The binder covers a largely acidic surface on a cupin domain-containing protein from Saccharospirillaceae, taking in the N-terminal strand, a nearby loop, a short helix, and the strands and loops near the C-terminus.

Target sequence: MAEIEHMTKPIKAIKIAGETDNPFPEEFHKKMGRSVCRGLSDQFGLTGFGVNLETILPGGSSGLKHWHTESEEFVYVLSGKLVLLYGDESFELTAGDCMGFKANEGQGHRLVNRTEYVASFIVVGSRSDTDKAVYDEDDFQWVVKENGDWVGSRKNGEPY

The starting binder is an antibody Fv: VH: QVQLVQSGAEVKKPGASVKVSCKASGYSFIKYGINWMRQAPGQGLEWMGWIKPRGGTTKYADKFQGRVTFTLDTSISTAYMELSRLRSDDTAVYYCARLDQFIDALAYWGQGTLVTVSS VL: DVVMTQSPLSLPVTLGQPASISCRSSQSLLFSNGNTYLHWYLQKPGQSPQLLIYKVSNRASGVPDRFSGSGSGTDFTLKISRVEAEDVGVYYCMQDLYSPRTFGQGTKLEIK

Backbone model:
């Protein structure tokens, strides 16, 4: 276990540098749209769960629709209007609306900004070393190499 | 643009320790692991290990286990490699590098840090 | 550890002529996602290594198309169709599937 120094005092979340890198194969980038992720829990060295501030630009989304085998997720909308796609249903969410996703329910979720205005939400997810994200609507999965690195894969084992 | 800038050259005596820094910019430091390699004069490249900023997970090549320590300071986006009980055959250029997760290869390398161990 | 063996170790080449470097791994580098994790690096004199080819045959950004990679499983080849003065340096193959990550011994390319 390496020594890591972390923040020990309160900070303004919006002052944390936002991340726009997209590690998914390029063919998914248009569908996912533009967003800015700020890792909040990581700033303080929290390891039991992740907390991110997600800023979703017009036409953007939370990512690909997915569910987790072991991790639970919780979202709380801070601003704007988002459409929650959950299984075969959709719900409009605005500031103050929240939703929880139990592990292994088999129903994918995705938040989409269909407005011309920026939206934002907090997402919390528990962490498990054996968790898997399942993408039922996309030909994609994360797999781990023998050296421990995670890489993307088509579900049939063909490369991207 | 991703950039890794390493600390300057060091001269050390046998038995001492050295700590090389690698300052990252142009990306979210917490998201990507830092790999360390070295290259002795006139020799090839040798992987020393890796540290993942999230959670502090490390992997050390067996050859260096017990002598090398990787640490981080996330507030200044800097990774450190410390090698102890130095020997003359630890004389090398030490490199940090980061994966490009889109292409799955070590694409970003620091400029290297020469460590000379001599009596 | 996966042993990476390069041939030749020294490669004098006439400017404008082709060059070929062989790399062999002691284990297959093919992973279940269909990718083969073999990369090539060029280290020009006095510089850090630079990624040249990733996953056997894909050129890194900015790499001229005279560089090509091929191979599968355990046997790999880097080719330069016409060597230029700027290609001088040491070429390394590297496997990125198994821990520890390992490099070939290097092939020093020089203009003769």
């Amino acid at each position: 276990m390496a020594e890591i120094e972390h923040m020990t005092k309160p900070i303004k979340a919006i002052k944390i540098a936002g991340e726009t890198d997209n590690p998914f194969p390029e063919e998914f980038h248009k569908k996912m749209g533009r967003s800015v992720c700020r890792g909040l829990s990581d700033q303080f060295g929290l390891t039991g769960f992740g907390v991110n501030l997600e800023t979703i630009l017009p036409g953007g989304s939370s990512g690909l629709k997915h569910w987790h085998t072991e991790s639970e997720e919780f979202v709380y909308v801070l601003s704007g209007k988002l459409v929650l796609l959950y299984g075969d249903e959709s719900f409009e969410l605005t500031a103050g609306d929240c939703m929880g996703f139990k592990a292994n329910e088999g129903q994918g979720h995705r938040l989409v900004n269909r407005t011309e205005y920026v939206a934002s939400f907090i997402v919390v997810g528990s962490r498990s070393d054996t968790d898997k994200a399942v993408y039922d609507e996309d030909d994609f999965q994360w797999v781990v190499k023998e050296n421990g690195d995670w890489v993307g894969s088509r579900k049939n084992g063909e490369p991207y | 643009q991703v950039q890794l800038v390493q600390s300057g050259a060091e001269v050390k005596k046998p038995g001492a320790s050295v700590k090389v820094s690698c300052k990252a910019s142009g990306y979210s430091f917490i998201k990507y692991g830092i790999n360390w390699m070295r290259q002795a004069p006139g020799q090839g490249l040798e992987w020393m290990g890796w540290i993942k900023p999230r959670g502090g997970t490390t992997k050390y090549a067996d050859k260096f286990q017990g002598r090398v320590t990787f640490t981080l300071d996330t507030s200044i986006s800097t990774a450190y490699m410390e090698l102890s009980r130095l020997r003359s055959d630890d004389t090398a250029v030490y490199y940090c590098a980061r994966l490009d997760q889109f292409i799955d290869a070590l694409a970003y390398w620091g400029q290297g840090t020469l460590v000379t161990v001599s009596s | 550890d996966v042993v990476m063996t390069q041939s030749p170790l020294s490669l004098p080449v006439t400017l404008g002529q082709p060059a070929s470097i062989s790399c062999r791994s002691s284990q297959s580098l093919l992973f279940s996602n269909g990718n083969t994790y073999l990369h090539w690096y060029l280290q020009k004199p006095g510089q850090s290594p630079q990624l040249l080819i990733y996953k056997v045959s894909n050129r890194a950004s900015g790499v001229p198309d005279r560089f090509s990679g091929s191979g599968s499983g355990t046997d790999f080849t880097l080719k330069i169709s016409r060597v230029e003065a700027e290609d001088v340096g040491v070429y390394y193959c590297m496997q990125d599937l198994y821990s520890p990550r390992t490099f070939g011994q290097g092939t020093k390319l020089e203009i003769k």

Its heavy and light chain residues carry the prefixes H: and L: and are numbered sequentially along each chain. Residues without a prefix belong to the target. All structures here are modeled, so every effect on binding is a prediction rather than a measurement.

The first step combines L:N33T and L:G34H in CDR-L1. L:Asn33 hydrogen-bonds to the Gly152 backbone and rests on Ser153, while L:Gly34 pairs its backbone with Gly157. The predicted call: far worse. No reliable pose emerges, and the starting design stays. A branched threonine or the loss of a flexible glycine may distort this turn.

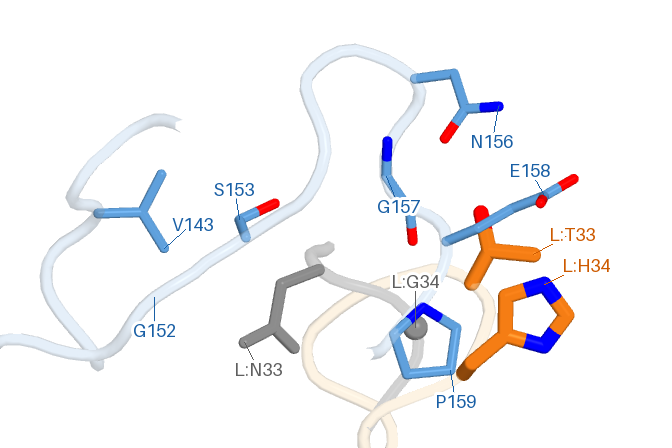
L:N33T and L:G34H overlaid on the earlier pose near Gly152, Ser153 and Gly157, with old side chains gray, new ones orange and target residues blue. Dashes in these pictures mark polar contacts in a single prediction; the text goes by what most predictions agree on, which may be fewer bonds.

The next step pairs L:N33T with H:G55N, at a CDR-H2 glycine that grazes Met1, Ile4 and Thr47. The binder bearing both is predicted to engage the target far less tightly than the starting design does. It cannot be placed with confidence. Suspicion falls on the recurring threonine, though it is not tested alone.

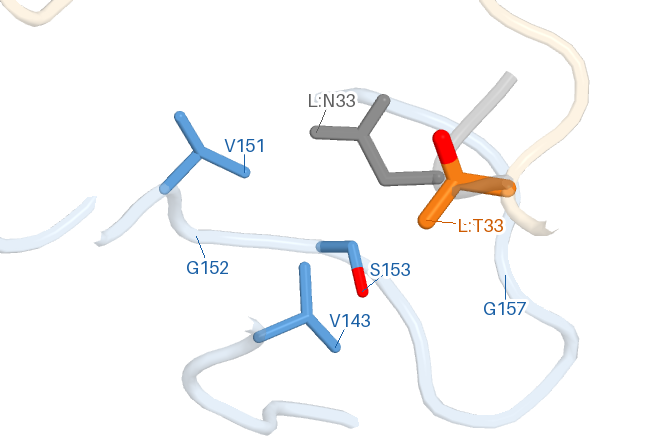
L:N33T beside Gly152, Ser153 and Gly157.

H:F102K and L:Y98K replace CDR3 aromatics that lie against Glu26 and Glu146, respectively. The computed outcome for engagement of the target is an improvement, and both are carried forward. L:Lys98 still packs against Glu146 and adds a salt bridge to it, whereas H:Lys102 only brushes the region around Pro23. Elsewhere, H:Ser75 meets Met7. Charge complementarity is a plausible reason, but neither lysine can be credited separately.

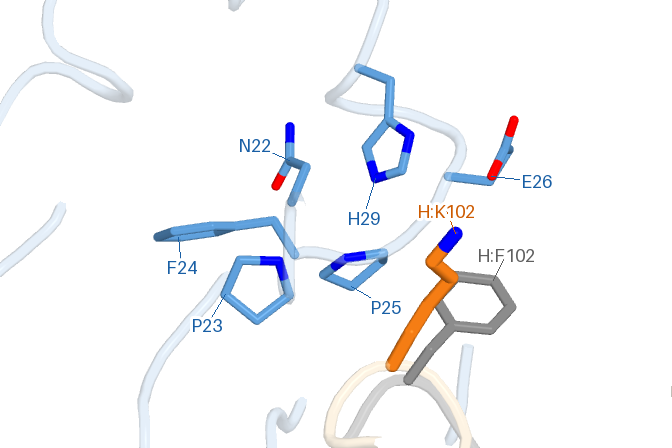
H:F102K near Pro23, Glu26 and His29.

L:N35Y changes a CDR-L1 asparagine that scarcely reaches Pro159. This replacement is expected to raise affinity for the target, and it joins the best design so far. L:Tyr35 lies against Pro159 and hydrogen-bonds to the Tyr160 backbone, while H:Tyr32 gains a hydrogen bond to Glu19 and H:Arg98 a salt bridge to Asp21. Tyrosine probably suits the site because its ring covers the proline while its hydroxyl reaches a polar partner.

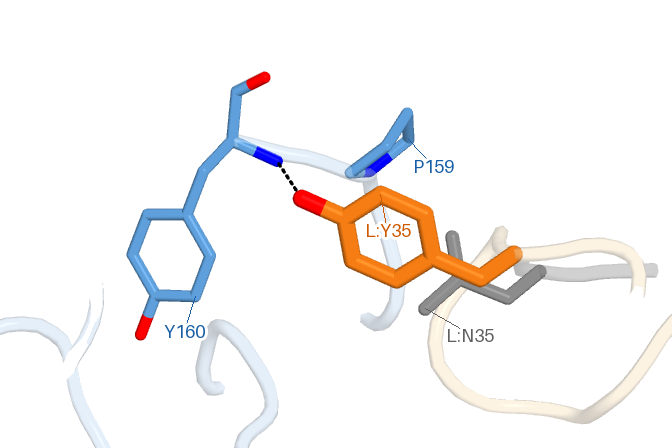
L:N35Y with Pro159 and Tyr160.

H:R54S and L:N33D come next. In CDR-H2, H:Arg54 forms a salt bridge with Asp42 but presses against the like-charged Arg127; L:Asn33 still contacts Gly152 and Ser153. The modeled call: better, so both are kept. H:Ser54 hydrogen-bonds to Asp42, and L:Asp33 stays on Ser153 without the bond to Gly152. The heavy chain gains contacts with Ala17 and Gln43 and loses bonds to Ala2 and Asp21. Relief of repulsion between the arginines may contribute, while aspartate preserves the shape of asparagine.

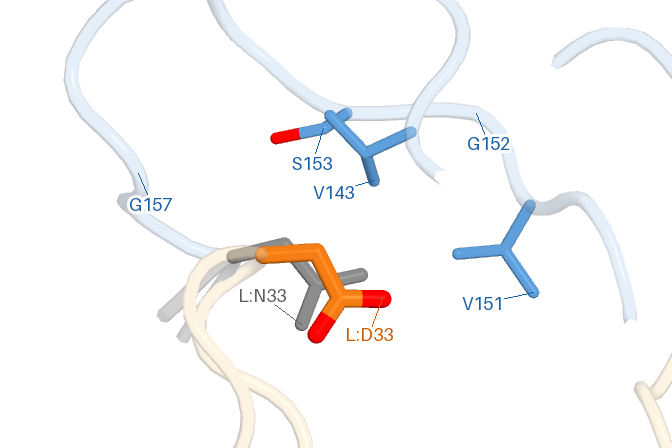
L:N33D beside Gly152, Ser153 and Gly157.

L:Y35F removes the hydroxyl that reaches Tyr160, and L:R101F replaces a CDR-L3 arginine that touches Asn147 and pairs with Asp149. The binder bearing them is predicted to engage the target far less tightly than the best design so far does. Neither is kept, and no dependable pose is found. Losing the arginine may leave Asp149 uncompensated beside the acidic L:Asp96.

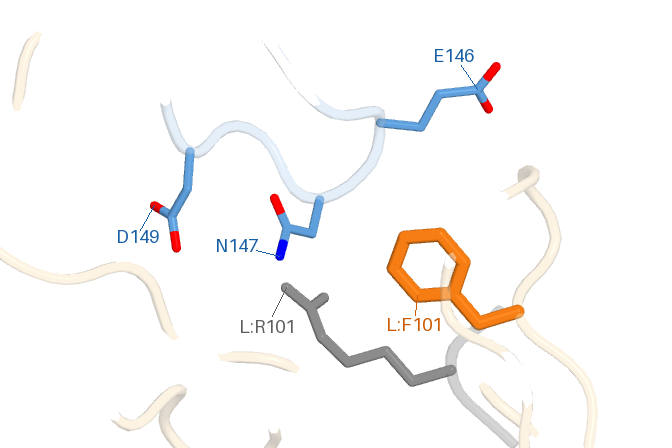
L:R101F near Glu146, Asn147 and Asp149.

H:Y32F and L:Y35F alter tyrosines that hydrogen-bond to Glu19 and the Tyr160 backbone, respectively. The predicted outcome for binding is a large loss, and the tyrosines stay. The phenylalanines still lie against Glu19 and Pro159, but both hydrogen bonds vanish, as does one from H:Thr74 to Gln43. Since the ring contacts survive, at least one hydroxyl appears to matter.

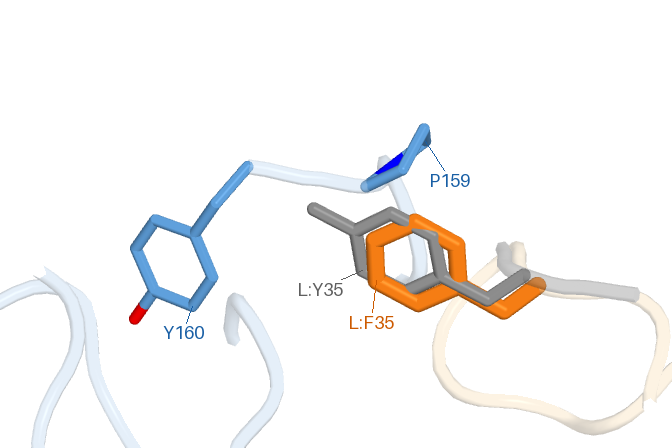
L:Y35F with Pro159 and Tyr160.

Another step joins L:Y35F to L:F31T, at a CDR-L1 ring that spans Val143, Val144, Lys145 and Val151. The pair is expected to lower affinity sharply and is set aside. The modeled placement is uncertain. Threonine is probably too small to cover this nonpolar patch, though the missing tyrosine hydroxyl could also be responsible.

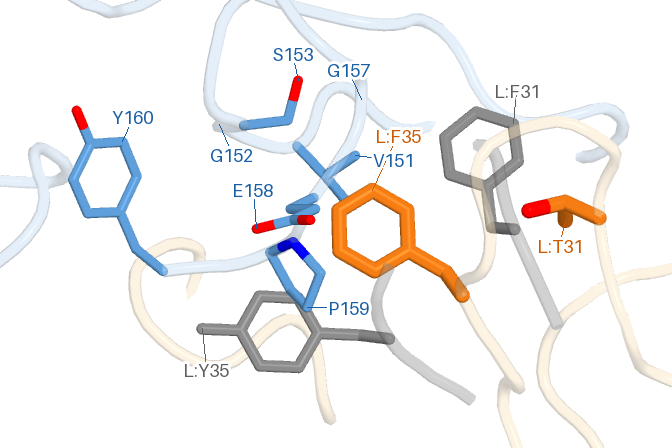
L:Y35F and L:F31T near Val151, Pro159 and Tyr160.

L:D33I and L:K98D change the aspartate resting on Ser153 and the lysine paired with Glu146. The computed call: far worse, and neither is retained. There is no trustworthy pose to inspect, but L:Asp98 would likely repel Glu146, and isoleucine, like threonine, branches close to the backbone of the turn.

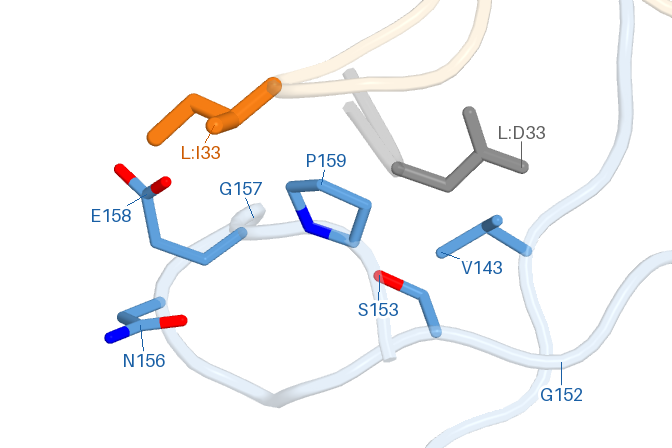
L:D33I overlaid on the earlier pose near Gly152, Ser153 and Gly157.

L:F31Y adds a hydroxyl to the ring on the valine patch, while L:R101P replaces the partner of Asp149. The binder bearing both is modeled as engaging the target far less tightly than the best design so far, which stands. Its position is unresolved. Proline cannot form the salt bridge and may bend CDR-L3, so the effect of the hydroxyl remains unknown.

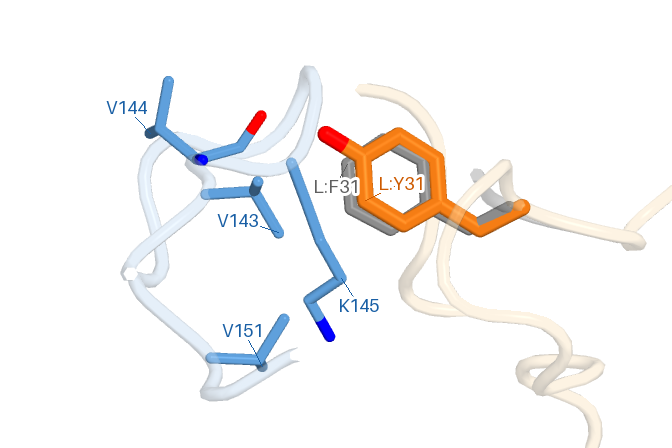
L:F31Y overlaid on the earlier pose near Val143, Val144, Lys145 and Val151.

L:L97S and L:S99I both fall in CDR-L3. L:Leu97 lies against Lys145 and makes backbone hydrogen bonds with Glu146 and Asn147, and L:Ser99 touches Asn147. The predicted outcome for engagement is a steep loss, and the pair is dropped. No convincing complex forms. Lost leucine packing or crowding at Asn147 could be the cause.

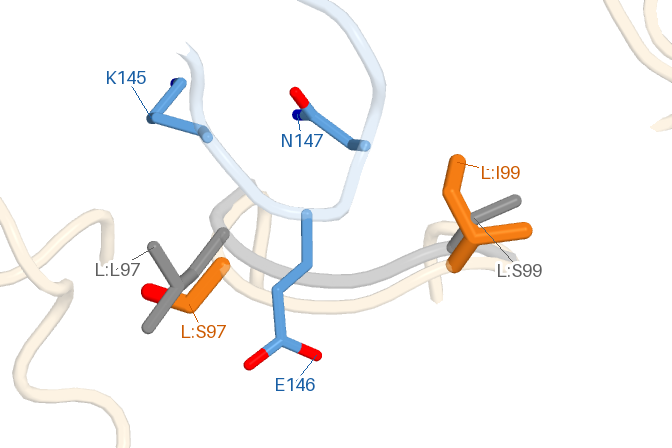
L:L97S and L:S99I overlaid on the earlier pose near Lys145, Glu146 and Asn147.

L:L97T alone changes that same leucine against Lys145. It is expected to lower affinity greatly and is not adopted. Again the pose is unreliable. Serine and threonine are both short and polar, which suggests that the longer nonpolar leucine holds the loop in place for backbone pairing.

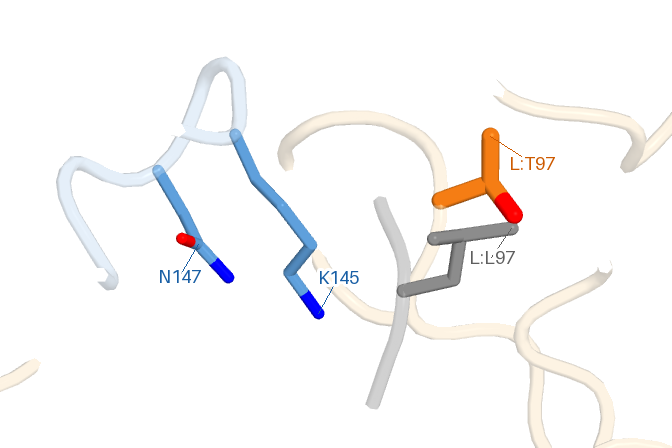
L:L97T beside Lys145 and Asn147.

H:Q101T shortens a CDR-H3 residue that leans on Pro23, and L:D33Y enlarges the one on Ser153. The predicted call: far worse, leaving the best design so far unchanged. Without a credible pose, contacts offer no explanation. Tyrosine may crowd the turn, or threonine may fall short of Pro23.

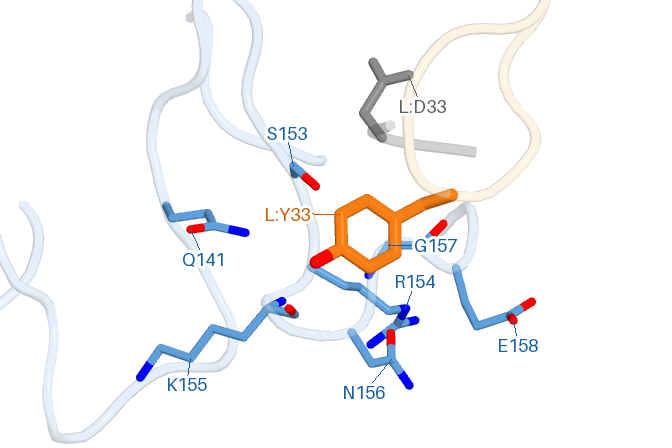
L:D33Y overlaid on the earlier pose near Ser153, Arg154 and Gly157.

H:S28R changes a CDR-H1 serine that hydrogen-bonds to Ala17 and Glu19, and H:I51L a CDR-H2 residue that skims Ala2 and Ile4. The binder bearing them is predicted to engage the target less tightly than the best design so far does, and is not kept. H:Arg28 forms salt bridges with Glu19 and Asp42 and a hydrogen bond to Asn52, while H:Leu51 remains peripheral. However, the Ala17 bond disappears, along with the bond from H:Ser54 to Asp42 and some packing on Gln43 and Glu19. The long arginine may gain its partners at its neighbors' expense.

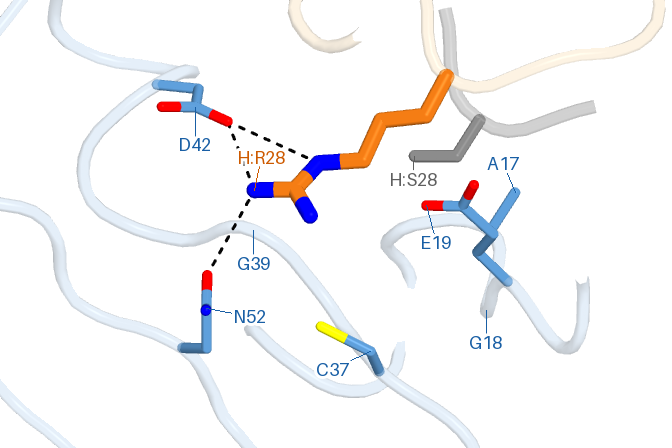
H:S28R among Ala17, Glu19, Asp42 and Asn52.

The best design overall carries H:R54S, H:F102K, L:N33D, L:N35Y and L:Y98K, and is predicted to bind far better than the starting design.

Final sequence: VH: QVQLVQSGAEVKKPGASVKVSCKASGYSFIKYGINWMRQAPGQGLEWMGWIKPSGGTTKYADKFQGRVTFTLDTSISTAYMELSRLRSDDTAVYYCARLDQKIDALAYWGQGTLVTVSS VL: DVVMTQSPLSLPVTLGQPASISCRSSQSLLFSDGYTYLHWYLQKPGQSPQLLIYKVSNRASGVPDRFSGSGSGTDFTLKISRVEAEDVGVYYCMQDLKSPRTFGQGTKLEIK

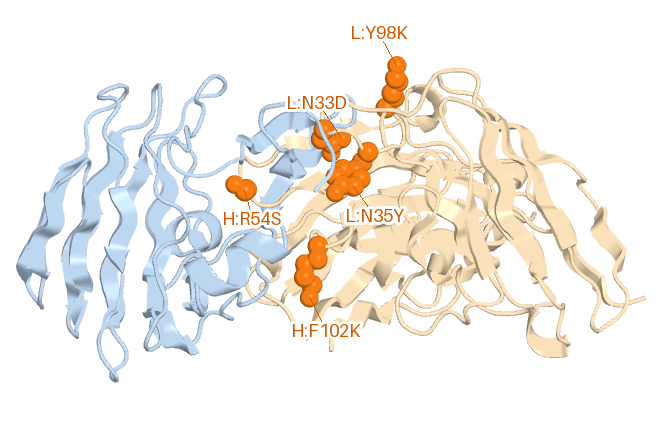
The whole final complex, with the target pale blue, the binder pale orange and side chains that differ from the start as orange spheres.

The predictions favor a light chain closely matched to the target's C-terminal region. That means nonpolar packing from L:Phe31 on the valine patch and L:Leu97 on Lys145, a ring with a hydroxyl at L:Tyr35 for Pro159 and Tyr160, and positive charges at L:Lys98 and L:Arg101 opposite Glu146 and Asp149. Only L:Tyr35 and L:Leu97 are supported by single replacements; the rest is inferred from pairs.

On the heavy chain, the predictions favor small hydrogen-bonding residues at H:Ser28 and H:Ser54, with H:Tyr32 bonded to Glu19. They argue against branched or bulky residues in place of L:Asp33, short polar ones in place of L:Leu97, an acid facing Glu146, and removing both tyrosine hydroxyls. Even on this acidic surface, added positive charge appears useful only where it leaves the surrounding hydrogen bonds intact.